The target was a bacterial response regulator: MPQTASKNARAVQRQTARPRIVSVEDDEDVQEVLRTWLSRDYDLVVLPHGEDLIDEVQLLQPDLVMLDIGLPGPDGLLLCQRLRRLSRLATVPILIFSGRQDDEAFLSSVQAGASSFLLKPVTKEELLGRLSELLER

The starting antibody Fv, numbered sequentially along each chain, was: VH: EVQLQQSGPELVKPGASVKVSCKASGYTFSDPAMYWVKQSHGKSLEWIGYIVLFRGLASYNQKFKGKATLTVDKSSSTAFMHLNSLTSEDSAVYYCARNFDGAGGILDYWGQGTSVTVSS VL: DIVLTQSPASLAVSLGQRATISCKASQSVGDGEVTFLNWYQQKPGQPPKLLIYALSNLASAIPARFSGSGSGTDFTLNIHPVQEEDAATYYCQQTLNVPTTFGGGTKLEIK

Predicted starting complex, target first:
């Protein structure tokens, strides 16, 4: 479900006041849950893999990025570090949204510059509450 | 407004232990970590470690492993640092601090500091 | 560990003039895109206050008379024009590598 239409048209024609969230999520069932839960309140863009994330965020200018650190391909923690390298996104909230529960993953996410994290599975209320909180900064 | 309120000064004897508290207000549980910093004699700053507030998991500067133990009480939004086996070299001001913007290790909110004095 | 060496240890600058504070790192604190070098101000009896992050970005509510610059291993904090409230100790910090480390500080006095 990646939004691969013209990147310039998308950046120029942001037509909603809703905050934009870019989510990198490879699990199709989770993608559908996210669309169902978030699309009312947010302009949600789901990327099924991290390969285009750096280019996409520069065009989309998201208000928040959600990352799964268990992604195939580019390591989600490496992607988090790369996002922090972008000066426009140095302070954009990065939410780690992952099923990984090991202590190393959480400690590494802090070093990579994550703003917050939630373990899958979560309730709708938990996710919406965390997103609202991060975006009110 | 984010505020970090630390416990008051400690005067203790060598060999004792001390527990410094850091209560966050205006803070939400979205922040990933609380950092602790030592300042000896008002001159140098040393990072002690951080604790991941959501999980209570700590990472330490190797220099402070065995000296400091970091914990958190999530229900009260309070972080704690326990210092054991105190010597005069542990006399310092200790700060808690957090990274509000998530850019690892940049500390834009600091507690007021807790003076620990170890006297014989 | 990355060692940060500040110079001078102290300086006195006349009101309205320029203060220049150096921070030298034992190795690069940049990754080719971002420089992970930050500056803090600390007045007596107060905690440190973030001034500048990622080389040259002013923290919230910090006046434009503060600026940071540099590259590689050599970094500079400039304060111009210096005002009376700028009397403080200034610290650099690197956040590229764990453990994060700080410089030894530079005390600024106003003549």
């Amino acid at each position: 479900m990646p939004q691969t239409a013209s990147k310039n048209a998308r950046a120029v024609q942001r037509q909603t006041a809703r905050p934009r969230i870019v989510s990198v999520e490879d699990d199709e069932d989770v993608q559908e849950v996210l669309r169902t839960w978030l699309s009312r309140d947010y302009d949600l863009v789901v990327l099924p893999h991290g390969e285009d994330l750096i280019d996409e965020v520069q065009l989309l200018q998201p208000d928040l990025v959600m990352l799964d650190i268990g992604l195939p391909g580019p390591d989600g923690l490496l992607l988090c570090q790369r996002l922090r390298r972008l000066s426009r996104l140095a302070t954009v909230p990065i939410l780690i949204f992952s099923g990984r529960q090991d202590d190393e993953a959480f400690l590494s996410s802090v070093q990579a510059g994550a703003s917050s994290f939630l373990l899958k599975p979560v309730t709708k209320e938990e996710l919406l509450g965390r997103l609202s909180e991060l975006l009110e900064r | 407004e984010v505020q970090l309120q630390q416990s008051g000064p400690e005067l203790v004897k060598p060999g004792a232990s001390v527990k410094v508290s850091c209560k966050a207000s205006g803070y939400t549980f979205s922040d990933p970590a609380m950092y602790w910093v030592k300042q000896s004699h008002g001159k140098s700053l040393e990072w002690i470690g951080y604790i991941v507030l959501f999980r209570g998991l700590a990472s330490y500067n190797q220099k402070f492993k065995g000296k400091a133990t970091l914990t958190v009480d999530k229900s009260s939004s309070t972080a704690f640092m326990h210092l054991n086996s105190l010597t005069s070299e542990d006399s310092a001001v200790y700060y808690c601090a957090r990274n509000f913007d998530g850019a690892g290790g940049i500390l834009d909110y600091w507690g007021q500091g807790t003076s620990v004095t170890v006297s014989s | 560990d990355i060692v940060l060496t500040q110079s001078p240890a102290s300086l006195a600058v006349s009101l309205g003039q320029r203060a220049t504070i150096s921070c030298k790192a034992s190795q690069s604190v940049g990754d080719g895109e971002v420089t992970f070098l930050n500056w803090y101000q600390q007045k007596p009896g107060q905690p440190p206050k973030l001034l500048i992050y990622a080389l040259s970005n002013l923290a919230s509510a910090i006046p434009a008379r503060f600026s940071g610059s540099g590259s590689g291993t050599d970094f500079t904090l400039n304060i111009h024009p210096v005002q009376e409230e700028d009397a403080a100790t200034y610290y650099c910090q690197q956040t590229l590598n764990v453990p994060t480390t700080f410089g030894g500080g530079t005390k600024l006095e106003i003549k």

Nothing here was measured at the bench; every structure and outcome is a computed prediction.

The first mutant made four heavy substitutions, F29R, D31S, Y50F and A58D, in the starting design, which served as the reference. Heavy Y50 had hydrogen-bonded to the backbone of target L107 and rested against target V110 and Q111. Heavy D31 and A58 had grazed target S115 and L107, respectively, while heavy F29 had no lasting contact. The combination likely made a looser binder than the reference. It could not be placed reliably on the target. Losing the tyrosine hydroxyl may have mattered, but no substitution was isolated.

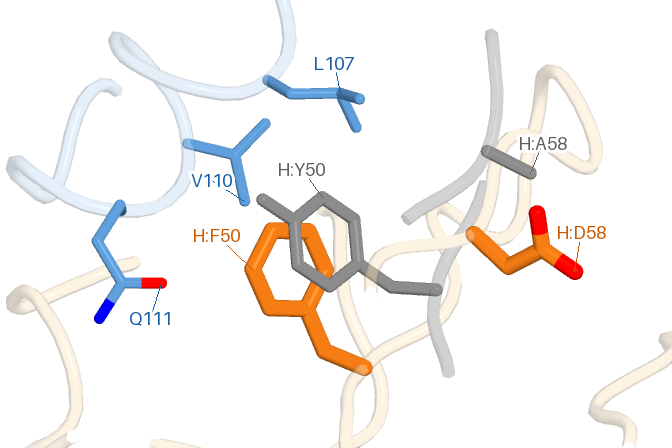
Heavy Y50F and A58D near target L107, V110 and Q111, with old side chains gray, new ones orange and target residues blue. These views use one predicted model apiece and draw its polar contacts as dashes; the text goes by what most predictions agree on, which may be fewer bonds.

Heavy T28V replaced a CDR-H1 threonine that hydrogen-bonded to target E133. Compared with the reference, it was predicted to reduce affinity. No dependable pose emerged, but valine has threonine's shape without its hydroxyl, suggesting that the bond to the carboxylate was useful.

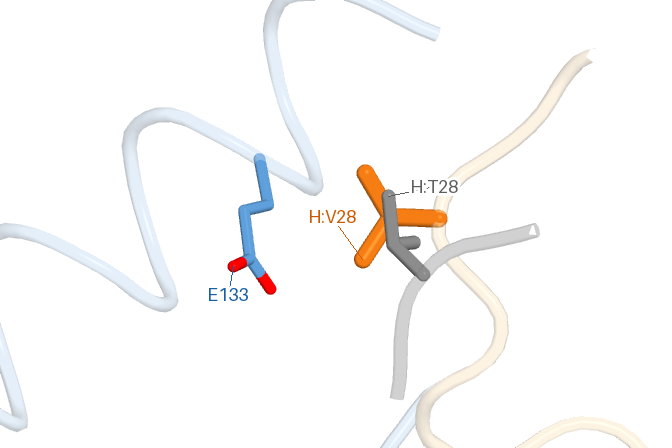
Heavy T28V beside target E133.

Heavy S59I enlarged a CDR-H2 serine that brushed target L107. Relative to the reference, it weakened the modelled association. The mutant's contacts were uncertain, leaving the cause open, though a nearby leucine was evidently no guarantee that hydrophobic bulk would help.

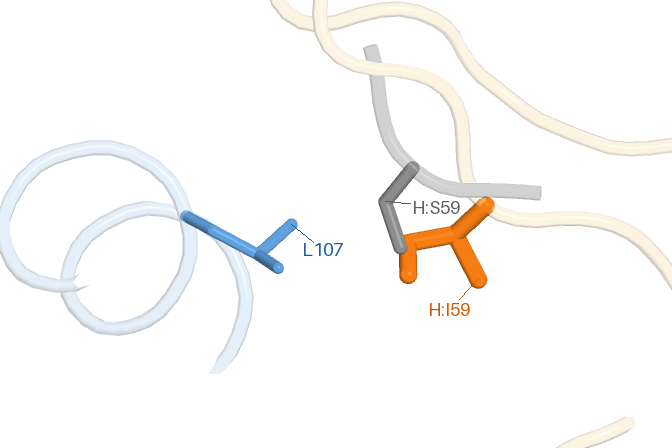
Heavy S59I beside target L107.

Heavy G102S added a side chain to a CDR-H3 glycine whose backbone hydrogen-bonded to target R84. In predicted binding, the advantage went to the reference. The mutant had no clear placement; serine may have disturbed that bond in the loop as it then stood, without offering enough in return.

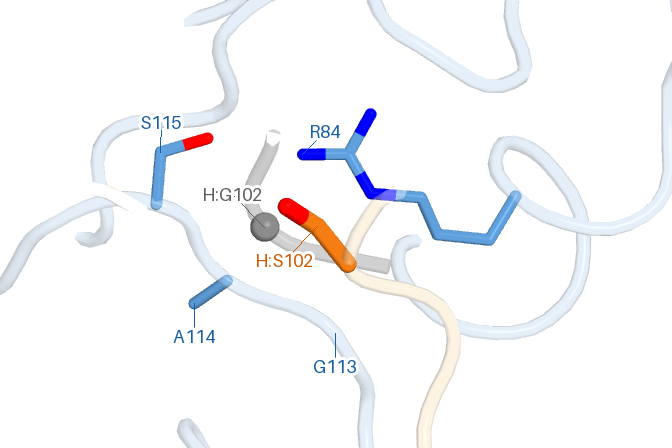
Heavy G102S near target R84, G113, A114 and S115.

The next mutant combined heavy Y27H in CDR-H1 with heavy N99L, F100N and D101T in CDR-H3. Of the old residues, only heavy D101 had a steady contact, against target T91. The computed outcome was positive for binding, and this mutant became the reference. Heavy L99 and T101 lightly touched target V110 and T91, respectively, while heavy H27 and N100 made no lasting contact. These light touches did not explain the gain, and no single substitution could take the credit.

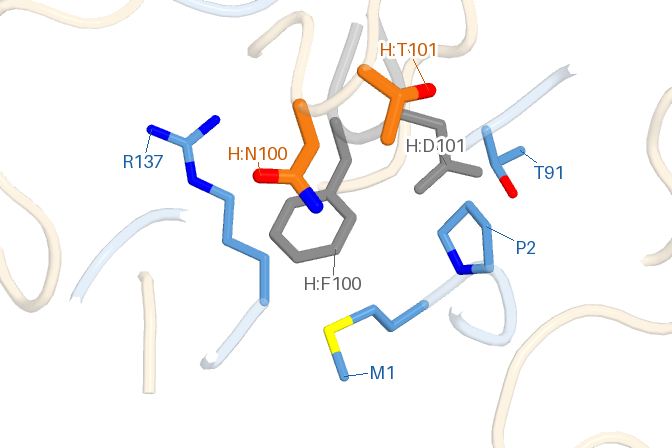
Heavy D101T and F100N with target M1, P2, T91 and R137.

Heavy Y109F removed the hydroxyl from a CDR-H3 tyrosine with no steady target contact. In this mutant, binding was predicted to be about as strong as in the reference, which was retained. The phenylalanine did not engage the target either, so the hydroxyl probably mattered little.

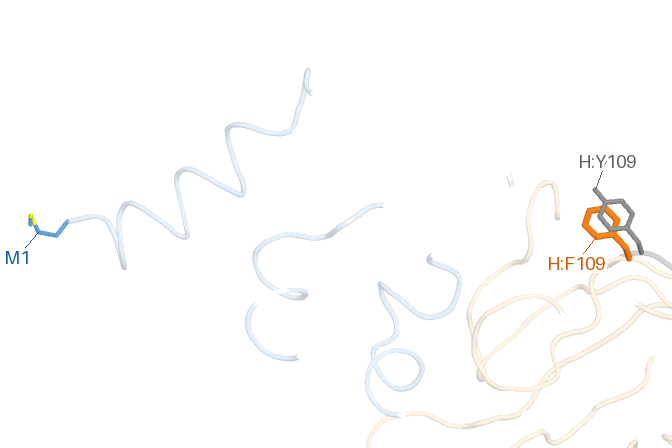
Heavy Y109F with target M1.

Heavy R55Y replaced a CDR-H2 arginine that formed a salt bridge with target D103, hydrogen-bonded to the backbone of target Q101 and lay against target F106. It likely made a far looser binder than the reference. No reliable pose was found. Tyrosine could in principle pack against phenylalanine, but it lacks the positive charge that this acidic spot appeared to need.

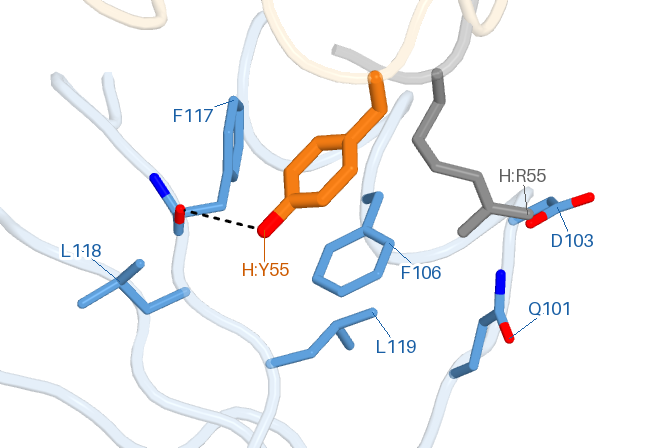
Heavy R55Y among target residues including Q101, D103 and F106.

Heavy D31Q, Y50I, F54V and D108A came together. In the reference, heavy D31 bonded to target S116 and R137, though it sat near the like charge of target E133. Heavy Y50 hydrogen-bonded to target L107 and Q111, heavy F54 nestled against target F106, F117 and L119, and heavy D108 had no steady contact. The set was predicted to reduce affinity compared with the reference. The new contacts were unresolved, but giving up two aromatic rings and a salt bridge was a plausible cause.

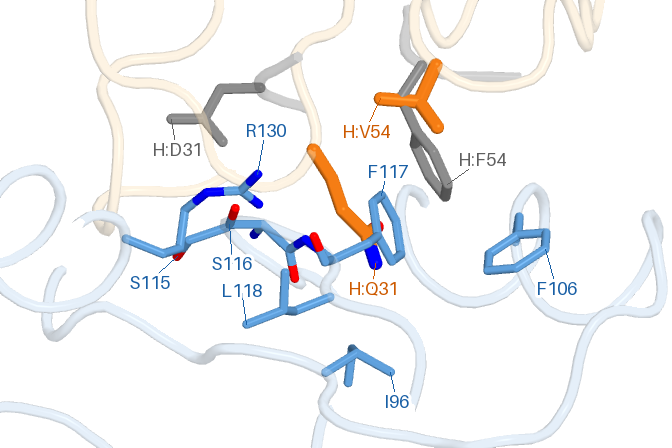
Heavy D31Q and F54V, laid onto the earlier design's pose, near target residues including F106, S116 and F117.

Another mutant joined heavy A33M, Y50L and A103W with light Y53L. Heavy A33 and Y50 both met target V110, heavy A103 met target A90, and light Y53, a framework residue, leaned on target T91. Relative to the reference, these substitutions greatly weakened the predicted association. The complex could not be modelled with confidence. Enlarging two alanines may have crowded the interface, while the leucines gave up the tyrosines' rings and hydroxyls.

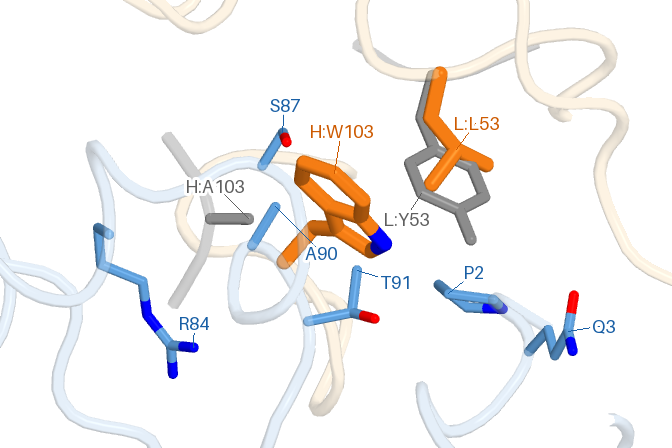
Heavy A103W and light Y53L, laid onto the earlier design's pose, near target residues including A90 and T91.

Heavy Y50R changed only the CDR-H2 tyrosine that engaged target L107, V110 and Q111. In predicted binding, the reference held a large advantage. No trustworthy pose resulted. Arginine can donate hydrogen bonds, but its charge and flexibility probably suited this partly hydrophobic helix poorly. The mutants carrying phenylalanine, isoleucine or leucine here had also lost ground, consistent with a need for both ring and hydroxyl, although each had other substitutions.

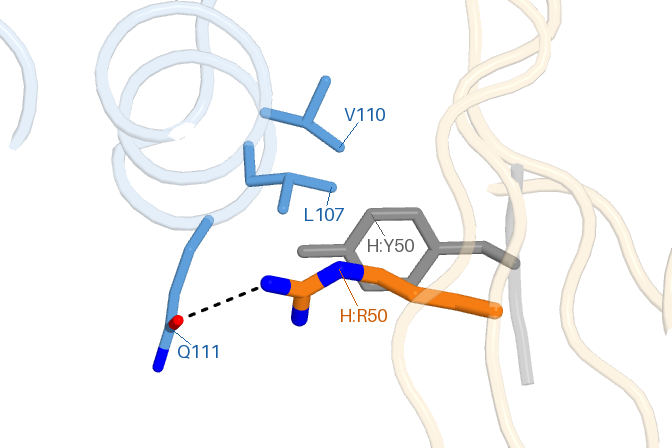
Heavy Y50R beside target L107, V110 and Q111.

Heavy I106L moved a side-chain branch at a CDR-H3 position without steady target contact. Against the reference, the computed outcome was negative for binding. Leucine made no lasting contact either, but heavy Y50 lost its hold on target Q111 and light V34 left target S87, while heavy S30 gained hydrogen bonds to target S116 and E133. The isoleucine may therefore have helped position the contacting loops.

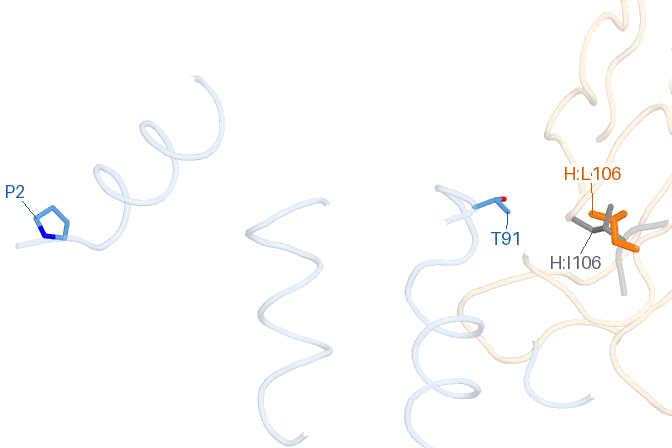
Heavy I106L with target P2 and T91.

Heavy G102T changed the CDR-H3 glycine, which by now only grazed target R84. In this mutant, the modelled bond with the target was stronger than in the reference, and the substitution was carried forward. Threonine settled against target T91, although heavy A33 and light V34 lost their packing with target V110 and S87, respectively. Its extra methyl group may have supplied packing that serine could not, but serine had been tried before the neighboring loop residues changed, so context may also have mattered.

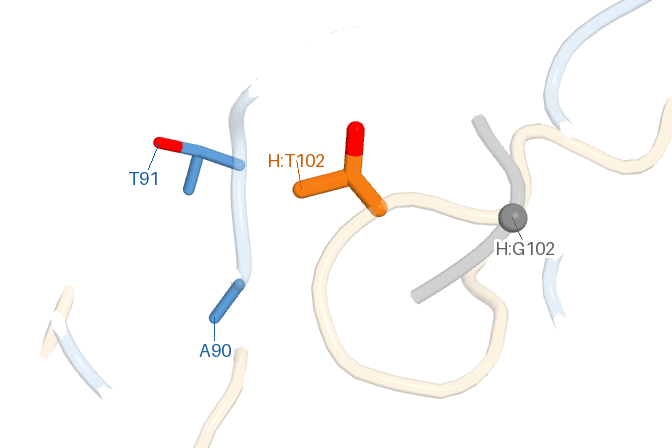
Heavy G102T near target A90 and T91, with the old binder laid onto the new pose.

Light E33Q neutralized a CDR-L1 glutamate that shared a backbone hydrogen bond with target R85, lay against target L86 and S87, and hydrogen-bonded to that serine's backbone and side chain. It likely made the antibody a looser binder than the reference. Glutamine merely rested against target R85. The carboxylate was probably the better hydrogen-bond acceptor for this arginine-rich stretch.

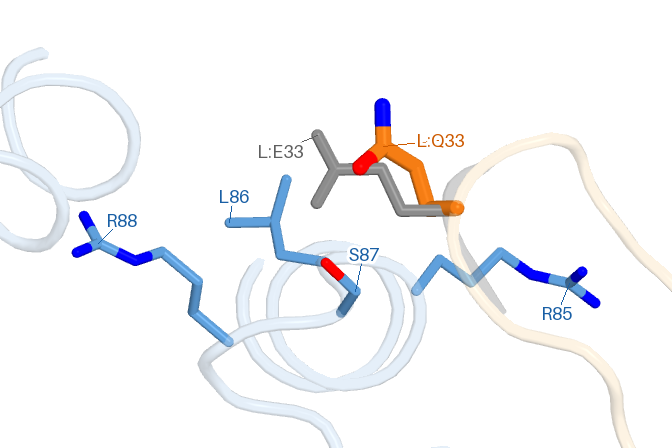
Light E33Q beside target R85, L86, S87 and R88.

Heavy H27R, S30D and S59V were combined with light V34I. Heavy H27 had brushed target E133, heavy S30 had hydrogen-bonded to target R130, heavy S59 had skimmed target L107 and Q111, and light V34 had leaned on target R85. Compared with the reference, the mutant was predicted to reduce affinity sharply. Heavy R27 and D30 formed salt bridges with target E136 and R130, and heavy V59 and V52 met target L107 and V110, respectively. However, light I34 only grazed target R84 and A90, and heavy Y50 and light E33 lost their hydrogen bonds to the backbone of target L107 and R85. The new charge pairs apparently could not repay those losses.

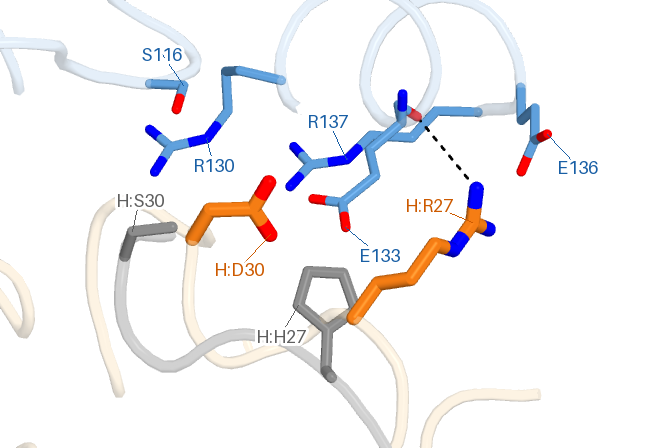
Heavy S30D and H27R with target S116, R130, E133, E136 and R137.

Light L55A shortened a CDR-L2 leucine that had no steady target contact. Relative to the reference, it strengthened the predicted association, and the mutant became the new reference. Alanine did not engage the target either, but heavy Y50 gained packing against target L107. Removing bulk may have let the antibody settle differently, though the contacts did not show how.

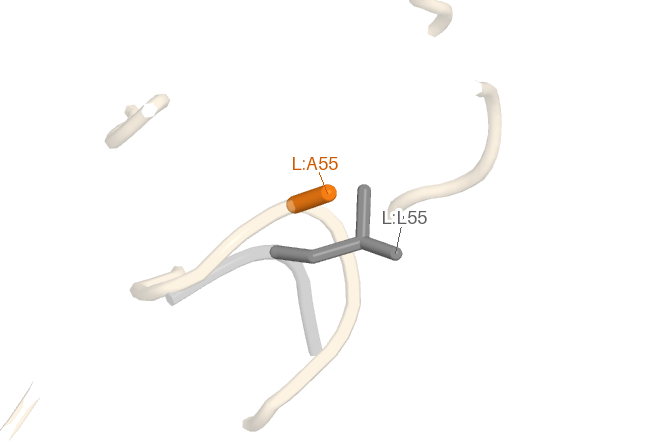
Light L55A, with no target residue close enough to be drawn.

Heavy D31S and T101F were paired with light F36I and P99T. Heavy D31 had bonded to target S116 and R137, and heavy T101 by now hydrogen-bonded to the backbone of target G113 and A114. Light F36 had lain against target R85, while light P99 had no lasting contact. Predicted binding strongly favored the reference. The mutant's placement was uncertain, but its side chains could supply neither the salt bridge nor the threonine's hydrogen bonds nor the ring against the arginine, any of which may have contributed.

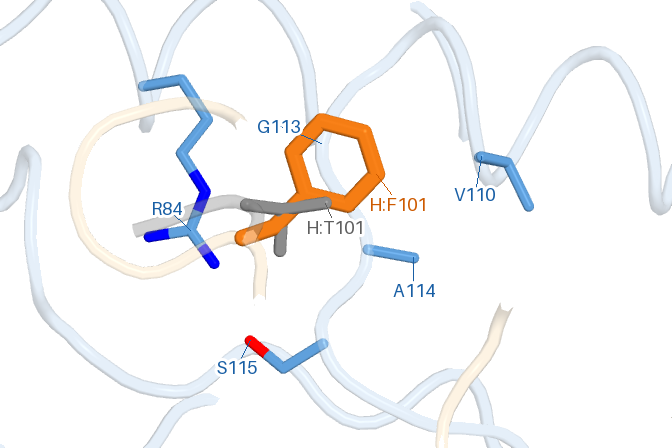
Heavy T101F near target R84, V110, G113, A114 and S115.

The best design overall carried heavy Y27H, N99L, F100N, D101T and G102T with light L55A. It was predicted to bind far better than the start, with moderate confidence in the modelled interface.

Its sequence was: VH: EVQLQQSGPELVKPGASVKVSCKASGHTFSDPAMYWVKQSHGKSLEWIGYIVLFRGLASYNQKFKGKATLTVDKSSSTAFMHLNSLTSEDSAVYYCARLNTTAGGILDYWGQGTSVTVSS VL: DIVLTQSPASLAVSLGQRATISCKASQSVGDGEVTFLNWYQQKPGQPPKLLIYAASNLASAIPARFSGSGSGTDFTLNIHPVQEEDAATYYCQQTLNVPTTFGGGTKLEIK

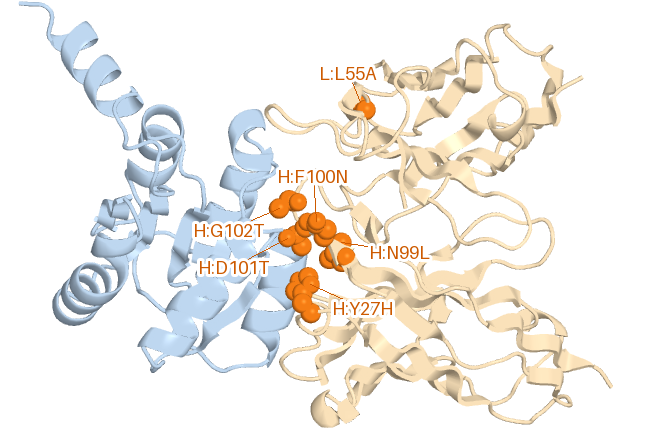
The whole final complex, with the target pale blue, the binder pale orange and side chains that differ from the start as orange spheres.

The predictions favored a CDR-H2 that gripped the target helix from D103 to Q111, with tyrosine at heavy 50 for packing and hydrogen bonds, arginine at heavy 55 for target D103, and hydrophobic heavy F54 and L57 around target F106. In CDR-H3, they favored threonines at heavy 101 and 102, the first bonding to the backbone of target G113 and A114 and the second resting on target T91. Acidic light D31 and E33, supported by light V34 and F36, suited the target stretch from R85 to S87, while heavy D31 paired with target R137. Away from direct contact, alanine was preferred at light 55 and isoleucine at heavy 106. The predictions disfavored replacing heavy Y50 or R55, neutralizing light E33, making heavy 28 or 59 hydrophobic, and gaining salt bridges at the expense of established hydrogen bonds to the target's backbone.